Side-chain swaps in an antibody Fv directed at a plasmid stabilization protein

The target was a plasmid stabilization protein from Micrococcales, taken as this sequence: MKRYRVGLLPSAARALRKLPPDGKRRVQAMLELLAEAPRPPAARKLTGRPEWRVRSGDYRVVYAIEDDRLLVVVVTLGRRDIVYR

The starting Fv, numbered sequentially along each chain, was: VH: EVQLVQSGAEVKKPGASVKVSCKASGYTFRYYSIHWVRQAPGQGLEWIGGIALDDGETKYRQKFQGRVTMTADTSTSTVYMELSSLRSEDTAVYYCARMQIYDLWTGPSTGLDVWGQGTLVTVSS VL: DVQVTQSPSSLSASVGDRVTITCRSSQSLLSSSGYNLLSWYLHKPGKAPQLLIYEASNRASGVPDRFSGSGSGTDFTLTISSLQPEDFATYYCMQSYDSPLTFGQGTKVEIK

Predicted starting complex, target first:
Amino acid sequence: MKRYRVGLLPSAARALRKLPPDGKRRVQAMLELLAEAPRPPAARKLTGRPEWRVRSGDYRVVYAIEDDRLLVVVVTLGRRDIVYR
Amino acid sequence: EVQLVQSGAEVKKPGASVKVSCKASGYTFRYYSIHWVRQAPGQGLEWIGGIALDDGETKYRQKFQGRVTMTADTSTSTVYMELSSLRSEDTAVYYCARMQIYDLWTGPSTGLDVWGQGTLVTVSS
Amino acid sequence: DVQVTQSPSSLSASVGDRVTITCRSSQSLLSSSGYNLLSWYLHKPGKAPQLLIYEASNRASGVPDRFSGSGSGTDFTLTISSLQPEDFATYYCMQSYDSPLTFGQGTKVEIK
């Protein structure tokens, strides 16, 4: 199984840097899993969009897959439960 | 088909400004950055700056800071580079090119994989 | 600024020759995520540059397999295994590790 590169859009990279340490660890673990397999069983393809989503606890990662370049493009990430954030 | 189509050649006098457009098609615009690279006669390639299309963040080579502005119109998938206070040394072919660069300092980069056709800007008295 | 320097500045070769161009960076181009942020381009007068190799060793789509890239950290090599008539051009490396993005000075490959 070929390993994928993982790149974060600038806004996603900023969001990652702002997370508390536990959130950083959870999101980075999700990114590592996506690098090994970009369509894990827990991933959901978003309806009407080219993106996918994975979750770990209260955190989610929205990403696109470019198979021809073995690249995962992280579009957004953060806590899914913060309504007023 | 992925394309970048640039505006046509310009002739300018020293001290003027030029604004070159770069219209993108055939791909998801906000997933890429657009970079501007020029080649003056007899010279190599020189990076001018780039704009991330996710949020409009710009980076410019220091020698152009204060004279260059890069903007984007997402509704038309078009990037603009405006260079002011033109000098004869600014005579060059100006290219736009896209790159998947996601964290400009630490993340992967696909290089400049698609280029516009180039725009000749001539600065003469 | 990260500087990249190519060697040689020019070379003469015949069709069928193996051509090697080197690119040396003033600092490591290996990202914290393990990617070598170095790419190679071919440029002919009157045409836009063309990406050949990205991340040091990945061939871009549509690029013939006679082109290969190798190296890591500070020292990188572009190899053309058997030079073809369409390969006479100027070649550039570019680092994308740090802003500003910087190109090598170019290597002109000419017919002998």
């Amino acid at each position: 199984m070929k390993r994928y590169r993982v790149g974060l859009l600038p806004s996603a990279a900023r969001a990652l840097r702002k997370l508390p340490p536990d959130g950083k660890r959870r999101v980075q673990a999700m990114l590592e899993l996506l690098a090994e397999a970009p369509r894990p069983p827990a991933a959901r393809k978003l309806t009407g969009r080219p993106e996918w989503r994975v979750r770990s606890g209260d955190y989610r990662v929205v990403y696109a897959i470019e198979d021809d370049r073995l690249l995962v493009v992280v579009v957004t990430l953060g806590r899914r439960d913060i309504v007023y954030r | 088909e992925v394309q970048l189509v640039q505006s046509g050649a310009e002739v300018k006098k020293p001290g003027a400004s030029v604004k070159v457009s770069c219209k993108a098609s055939g791909y998801t615009f906000r997933y890429y950055s657009i970079h501007w690279v020029r080649q003056a006669p007899g010279q190599g390639l020189e990076w001018i700056g780039g704009i991330a299309l996710d949020d409009g963040e710009t980076k410019y080579r220091q020698k152009f800071q204060g004279r260059v502005t890069m903007t984007a119109d997402t509704s038309t998938s078009t990037v603009y580079m405006e260079l002011s206070s033109l000098r004869s040394e600014d005579t060059a072919v100006y290219y736009c090119a896209r790159m998947q660069i996601y964290d400009l300092w630490t993340g992967p980069s696909t290089g400049l994989d698609v280029w516009g056709q180039g725009t000749l800007v001539t600065v003469s008295s | 600024d990260v500087q990249v320097t190519q060697s040689p500045s020019s070379l003469s070769a015949s069709v069928g020759d193996r051509v090697t161009i080197t690119c040396r960076s003033s600092q490591s181009l290996l990202s914290s995520s393990g990617y070598n942020l170095l790419s190679w381009y071919l440029h002919k007068p009157g045409k836009a540059p063309q990406l050949l190799i990205y991340e040091a060793s990945n061939r871009a789509s549509g690029v013939p397999d006679r082109f290969s890239g190798s190296g890591s950290g500070t020292d990188f090599t572009l190899t053309i295994s058997s030079l073809q008539p369409e390969d006479f051009a100027t070649y550039y490396c570019m680092q994308s590790y740090d802003s500003p993005l910087t190109f090598g000075q170019g290597t002109k490959v000419e017919i002998k």

All structures and effects on binding described here were computed rather than measured.

The first variant carried heavy-chain R30Q, and its predicted hold on the target was looser than that of the starting design. In CDR-H1, Arg30 had formed a salt bridge with target Glu51, while lying near the like-charged target Arg49. The variant could not be placed reliably on the target, so lost attraction to Glu51 was only a possible explanation.

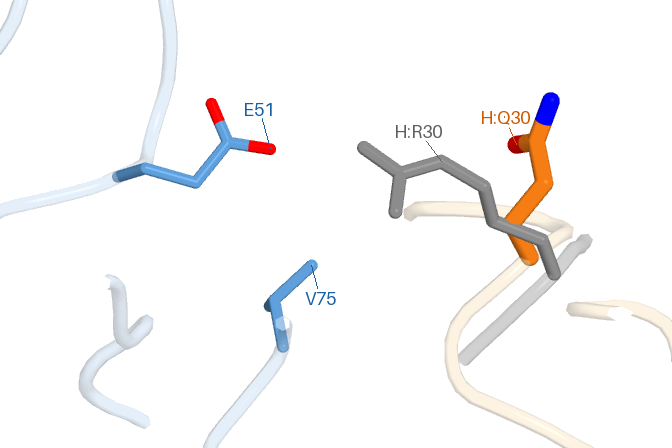
Heavy-chain R30Q, with the old side chain in gray, the new one in orange, and target Glu51 and Val75 in blue. In every panel, a dashed line is a polar contact in that particular model; a bond that most other predictions lack is treated as absent in the text.

Following heavy-chain D54V, predicted binding was greatly reduced. Asp54 in CDR-H2 had rested against target Leu9 and Pro10 and hydrogen bonded to the backbone and side chain of target Ser11. The variant's binding mode was uncertain, but a valine side chain cannot form such bonds, which probably contributed to the loss.

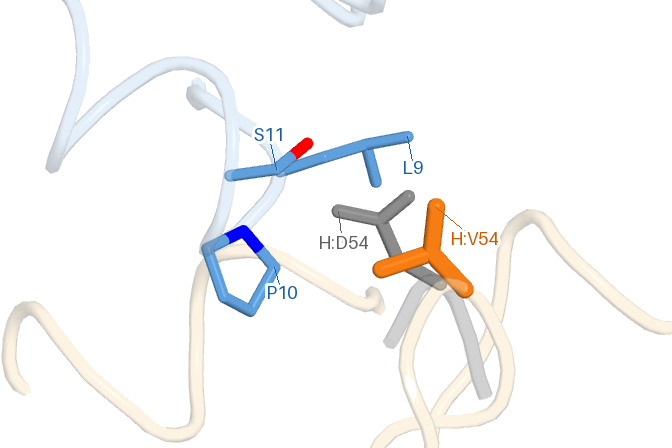
Heavy-chain D54V laid onto the earlier design's pose, beside target Leu9, Pro10 and Ser11.

Between the running best and the heavy-chain Y32R variant, neither was clearly the better predicted binder. Tyr32 in CDR-H1 had hydrogen bonded to target Arg69, whereas arginine formed a salt bridge with target Glu66 and brought its positive charge near Arg69. The Fv shifted, gaining packing through heavy-chain Tyr31 and Ile101 but losing some through heavy-chain Tyr102, along with the salt bridge from heavy-chain Asp103 to target Arg17. Gains and losses apparently cancelled, and Tyr32 was kept.

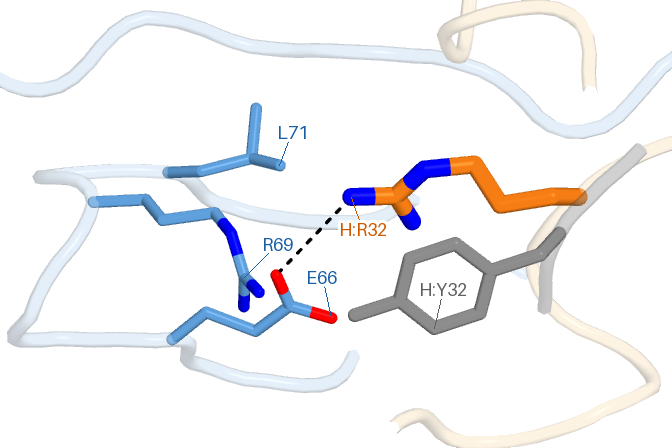
Heavy-chain Y32R with target Glu66, Arg69 and Leu71.

The double swap heavy-chain R30I + light-chain Y35Q loosened the modelled hold. It removed both the salt bridge to target Glu51 and the CDR-L1 ring that had lain against target Arg5. No dependable structure emerged, and this variant could not show how much either swap contributed.

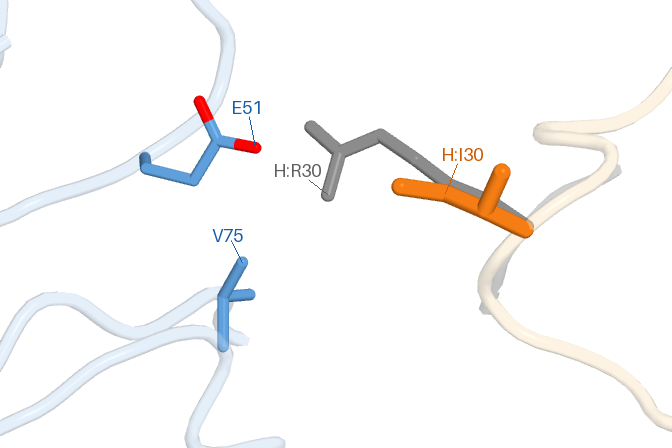
Heavy-chain R30I, one swap of the pair, with target Glu51 and Val75.

After heavy-chain D54G, computed binding was reduced, and the complex could not be modelled with confidence. Glycine, like valine, has no side-chain group to bond with target Ser11. Since both a minimal and a branched residue fared worse, the missing carboxylate seemed a likelier common cause than crowding.

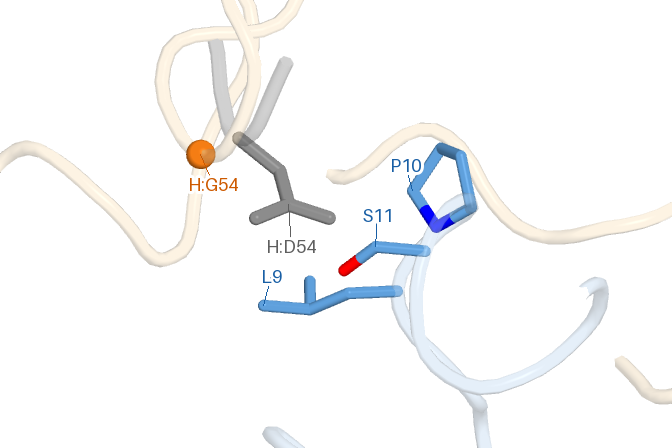
Heavy-chain D54G with target Leu9, Pro10 and Ser11.

Of the running best and the heavy-chain Y31N + light-chain E55W variant, the running best was by far the better predicted binder. Tyr31 in CDR-H1 had hydrogen bonded to target Glu51 and covered target Ala64 and Val75, while Glu55 in CDR-L2 had formed a salt bridge with target Arg5. Asparagine offers little nonpolar surface and tryptophan no negative charge, so either swap could have been costly. The variant's placement remained unresolved.

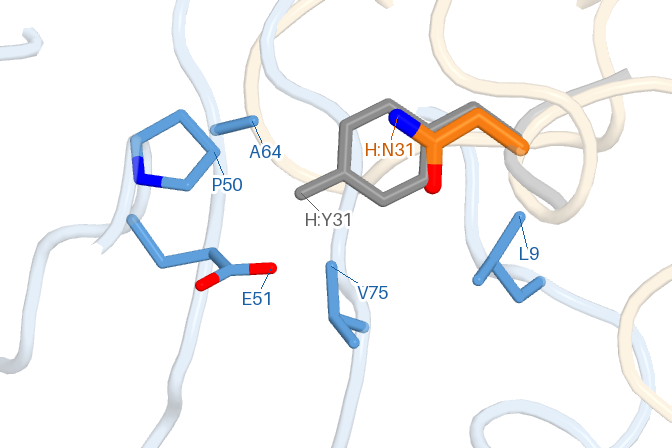
Heavy-chain Y31N laid onto the earlier design's pose, with target Leu9, Pro50, Glu51, Ala64 and Val75.

Heavy-chain Q100H left the predicted hold about the same. This CDR-H3 position exchanged a hydrogen bond to target Arg69 for packing against target Leu71 and Val73, while heavy-chain Tyr102 lost contact with target Gly7 and Leu8. The trade appeared roughly even, and glutamine stayed.

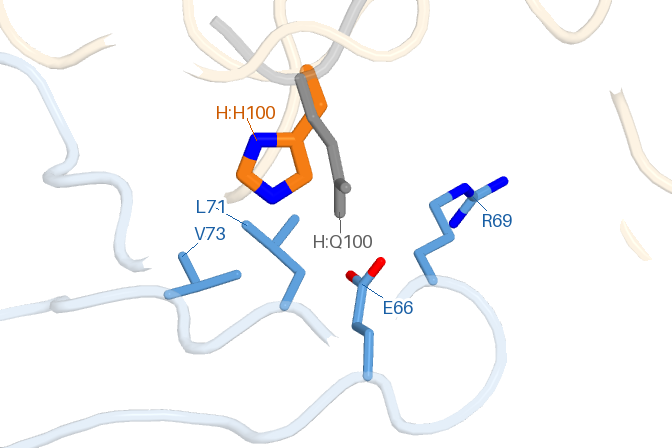
Heavy-chain Q100H with target Glu66, Arg69, Leu71 and Val73.

Following heavy-chain R30I alone, predicted binding was reduced, with no trustworthy model of the complex. This swap was therefore harmful even without light-chain Y35Q. Polar glutamine and nonpolar isoleucine had both fallen short, suggesting that the charge or reach of arginine mattered in the starting design.

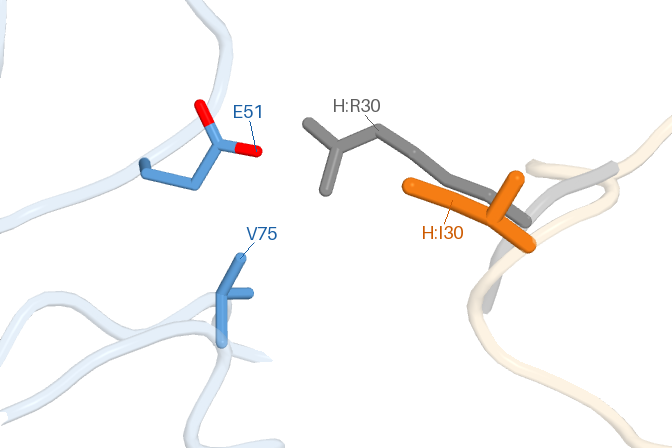
Heavy-chain R30I as a single swap, with target Glu51 and Val75.

Of the running best and the heavy-chain L104D variant, the better predicted binder was the variant. Leu104 in CDR-H3 had made no consistent contact, whereas aspartate formed a salt bridge with Arg17 on a target helix. Heavy-chain Pro108 also gained contact with target Leu71, and heavy-chain Arg30 lost its salt bridge to target Glu51, so that bridge was evidently dispensable here. Placing an acid beside a basic helix was the likely source of the gain, and this variant became the running best.

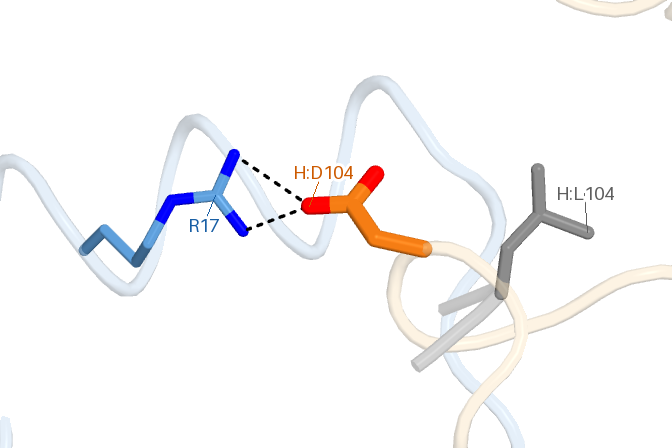
Heavy-chain L104D with target Arg17.

On this new background, heavy-chain Q100Y loosened the predicted hold. Gln100 had by now only grazed target Leu71 and Val73. Tyrosine packed against these and against target Glu66 and Arg69, and hydrogen bonded to Glu66. Heavy-chain Ile101 reached target Pro10, but heavy-chain Tyr32 lost its bond to target Arg69 and heavy-chain Tyr102 its contact with target Leu8. The large ring may have made its own contacts at its neighbours' expense.

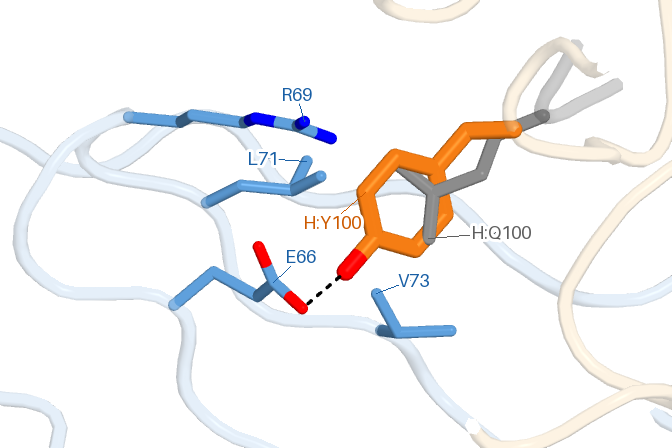
Heavy-chain Q100Y with target Glu66, Arg69, Leu71 and Val73.

With heavy-chain D55E, computed binding was reduced. The longer acid in CDR-H2 kept the salt bridge to target Arg14 and added contact with target Ser11. Salt bridges also returned between heavy-chain Arg30 and target Glu51 and between heavy-chain Glu57 and target Arg14. These contacts did not explain the decline.

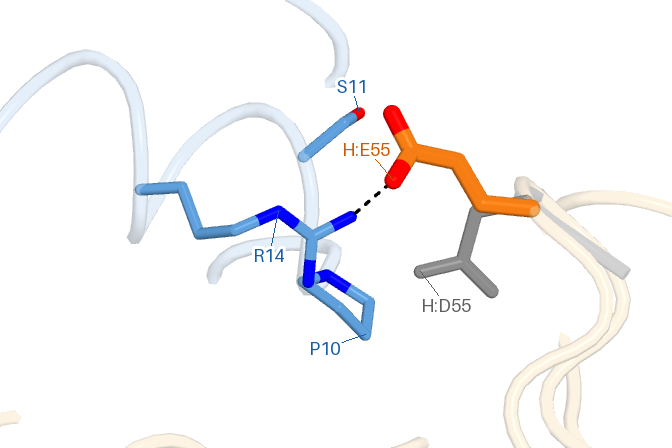
Heavy-chain D55E with target Pro10, Ser11 and Arg14.

Compared with the heavy-chain P108D variant, the running best was expected to bind better. Pro108 in CDR-H3 had lain against the target strand residues Arg5, Val6, Gly7 and Leu71, whereas aspartate found no stable partner. Heavy-chain Tyr102 also lost contact with target Leu8. Polar contacts gained elsewhere apparently could not replace the proline's packing, or perhaps its restraint on the loop.

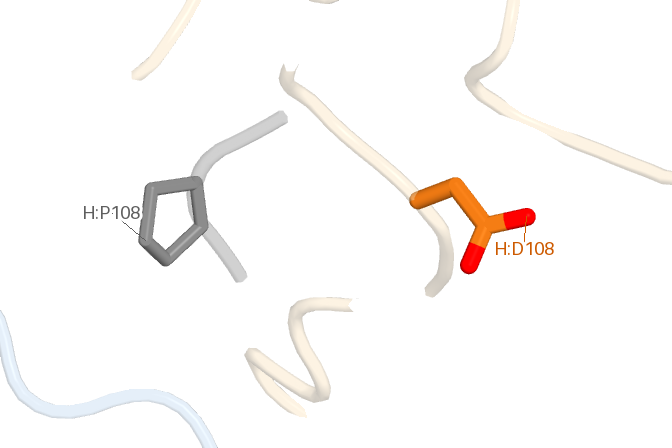
Heavy-chain P108D, with the old binder laid onto the new pose.

The heavy-chain Q100R swap made the modelled hold far looser. Glutamine had lightly touched target Leu71 and Val73, and no reliable arrangement was found for arginine. As with tyrosine, size may have been a problem, here perhaps compounded by a positive charge near target Arg69.

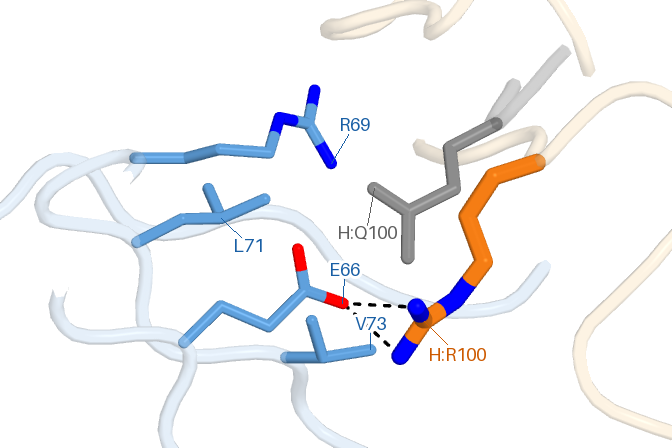
Heavy-chain Q100R with target Glu66, Arg69, Leu71 and Val73.

Following heavy-chain Y102L, predicted binding was enhanced. At this CDR-H3 position, leucine kept the tyrosine's contacts with target Gly7, Leu8, Leu9 and Leu71 but no longer reached target Val73. Heavy-chain Gln100 regained its hydrogen bond to target Arg69, heavy-chain Asp103 settled against target Gly7, and heavy-chain Arg98 no longer sat close to the like-charged Arg69. Against this, heavy-chain Tyr32 lost its bond to Arg69 and heavy-chain Pro108 its contact with target Val6. The smaller side chain plausibly let the loop seat better on this nonpolar patch, and it was carried forward with L104D.

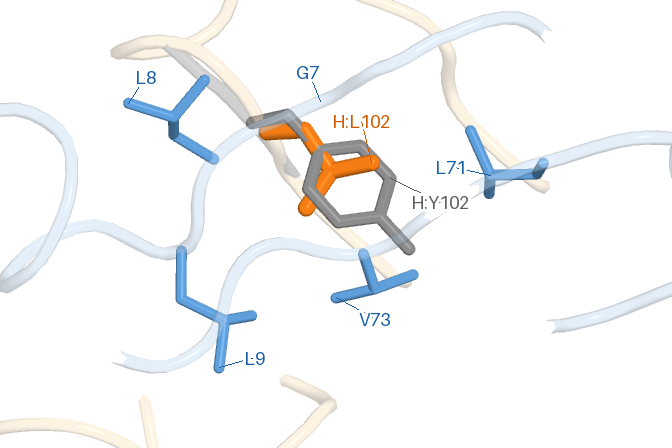
Heavy-chain Y102L with target Gly7, Leu8, Leu9, Leu71 and Val73.

Of the new running best and its heavy-chain T110V variant, the predictions favored the running best. Thr110 in CDR-H3 had only brushed target Arg69, while valine packed against it. Replacing a hydroxyl with a methyl group beside a charged residue may have been unfavorable, although the contacts alone gave no clear cause.

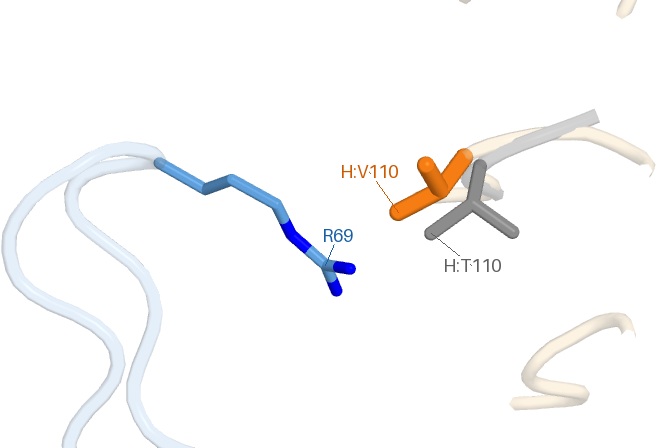
Heavy-chain T110V with target Arg69.

Heavy-chain L102F loosened the computed hold. Phenylalanine kept the leucine's contacts and reached target Val73, as tyrosine had. Heavy-chain Thr110 and Asp113 gained contacts with target Arg69, but heavy-chain Asp103 lost its packing against target Gly7 and a hydrogen bond to the backbone of target Leu8, and heavy-chain Pro108 left target Arg5. Both aromatic residues thus trailed leucine, which pointed to ring bulk more than to the tyrosine hydroxyl.

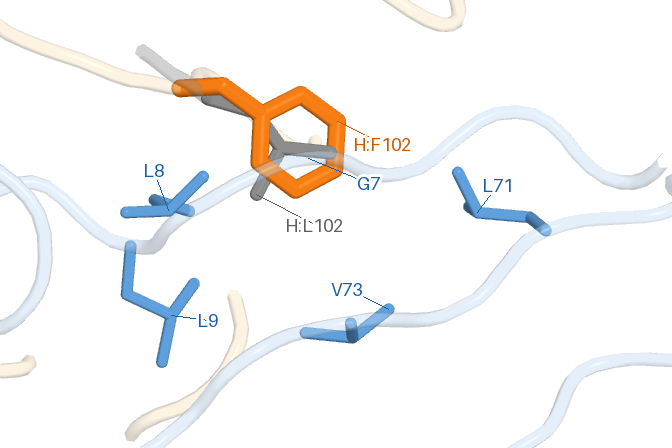
Heavy-chain L102F with target Gly7, Leu8, Leu9, Leu71 and Val73.

After heavy-chain D104T, predicted binding was sharply reduced. The salt bridge to target Arg17 disappeared, threonine made no lasting contact in its place, and heavy-chain Asp103 lost its packing against target Gly7. Neither nonpolar leucine nor polar threonine had matched aspartate, supporting the inference that this position benefited from a negative charge.

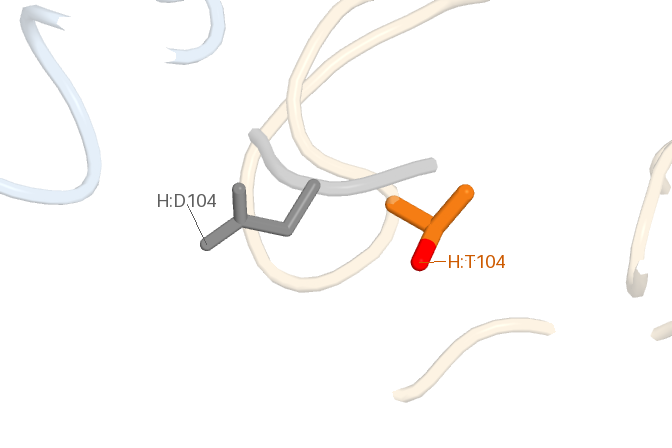
Heavy-chain D104T, with the old binder laid onto the new pose.

Of the running best and the light-chain S33K + D98S variant, the better predicted binder was the variant, and both swaps were kept. Neither position 33 in CDR-L1 nor position 98 in CDR-L3 touched the target consistently, before or after. The contacts therefore left the gain unexplained, and neither swap could be credited alone.

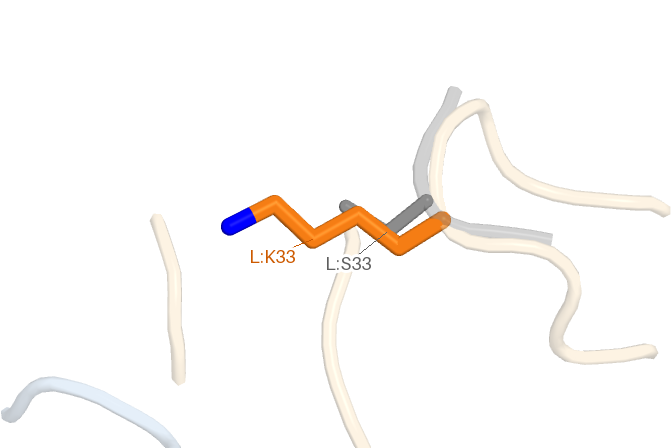
Light-chain S33K, with no target residue near enough to be drawn.

The best design overall combined heavy-chain Y102L + L104D with light-chain S33K + D98S. Its interface was modelled with confidence, and it was predicted to bind far better than the starting Fv. Its sequence was: VH: EVQLVQSGAEVKKPGASVKVSCKASGYTFRYYSIHWVRQAPGQGLEWIGGIALDDGETKYRQKFQGRVTMTADTSTSTVYMELSSLRSEDTAVYYCARMQILDDWTGPSTGLDVWGQGTLVTVSS VL: DVQVTQSPSSLSASVGDRVTITCRSSQSLLSSKGYNLLSWYLHKPGKAPQLLIYEASNRASGVPDRFSGSGSGTDFTLTISSLQPEDFATYYCMQSYSSPLTFGQGTKVEIK

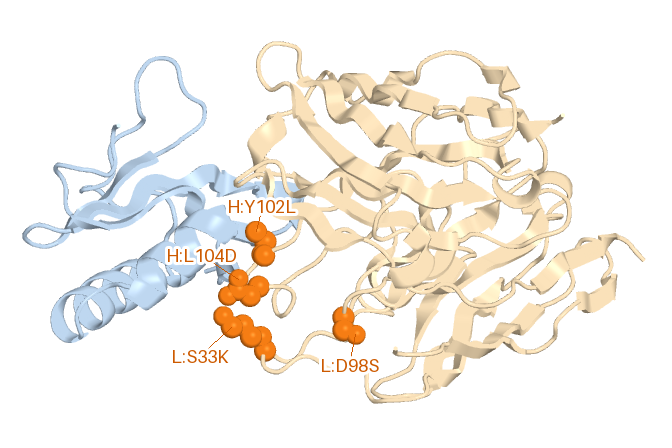
The whole final complex, with the target in pale blue, the binder in pale orange and the side chains that differ from the start as orange spheres.

Taken together, the predictions favored a binder that laid compact nonpolar side chains on the target's strands and met the neighbouring helix with acids. In the heavy-chain CDR-H3, this meant leucine at 102 against target Gly7, Leu8, Leu9 and Leu71, proline at 108 against target Arg5 and Leu71, and aspartate at 104 opposite target Arg17. Heavy-chain Asp103, which was never swapped, bonded to the backbone of target Leu8. In CDR-H2, the predictions favored aspartate at 54 for hydrogen bonding to target Ser11, and aspartate over glutamate at 55 opposite target Arg14. Heavy-chain Tyr31 covered target Leu9, Ala64 and Val75 and bonded to target Glu51, while light-chain Tyr35 and Glu55 held target Arg5, although these binder positions were changed only in double swaps.

On the heavy chain, the predictions disfavored aromatic rings at 102, tyrosine or arginine at 100 (where glutamine and histidine fared similarly), neutral replacements at 54 or 104, aspartate at 108 and valine at 110. Arginine was preferred to glutamine or isoleucine at heavy-chain position 30 in the starting design, even though its salt bridge did not persist. Extra contacts at a swapped position were a poor guide by themselves: on this target, predicted binding appeared to depend more on matching charge and on side chains that left room for the rest of the loop.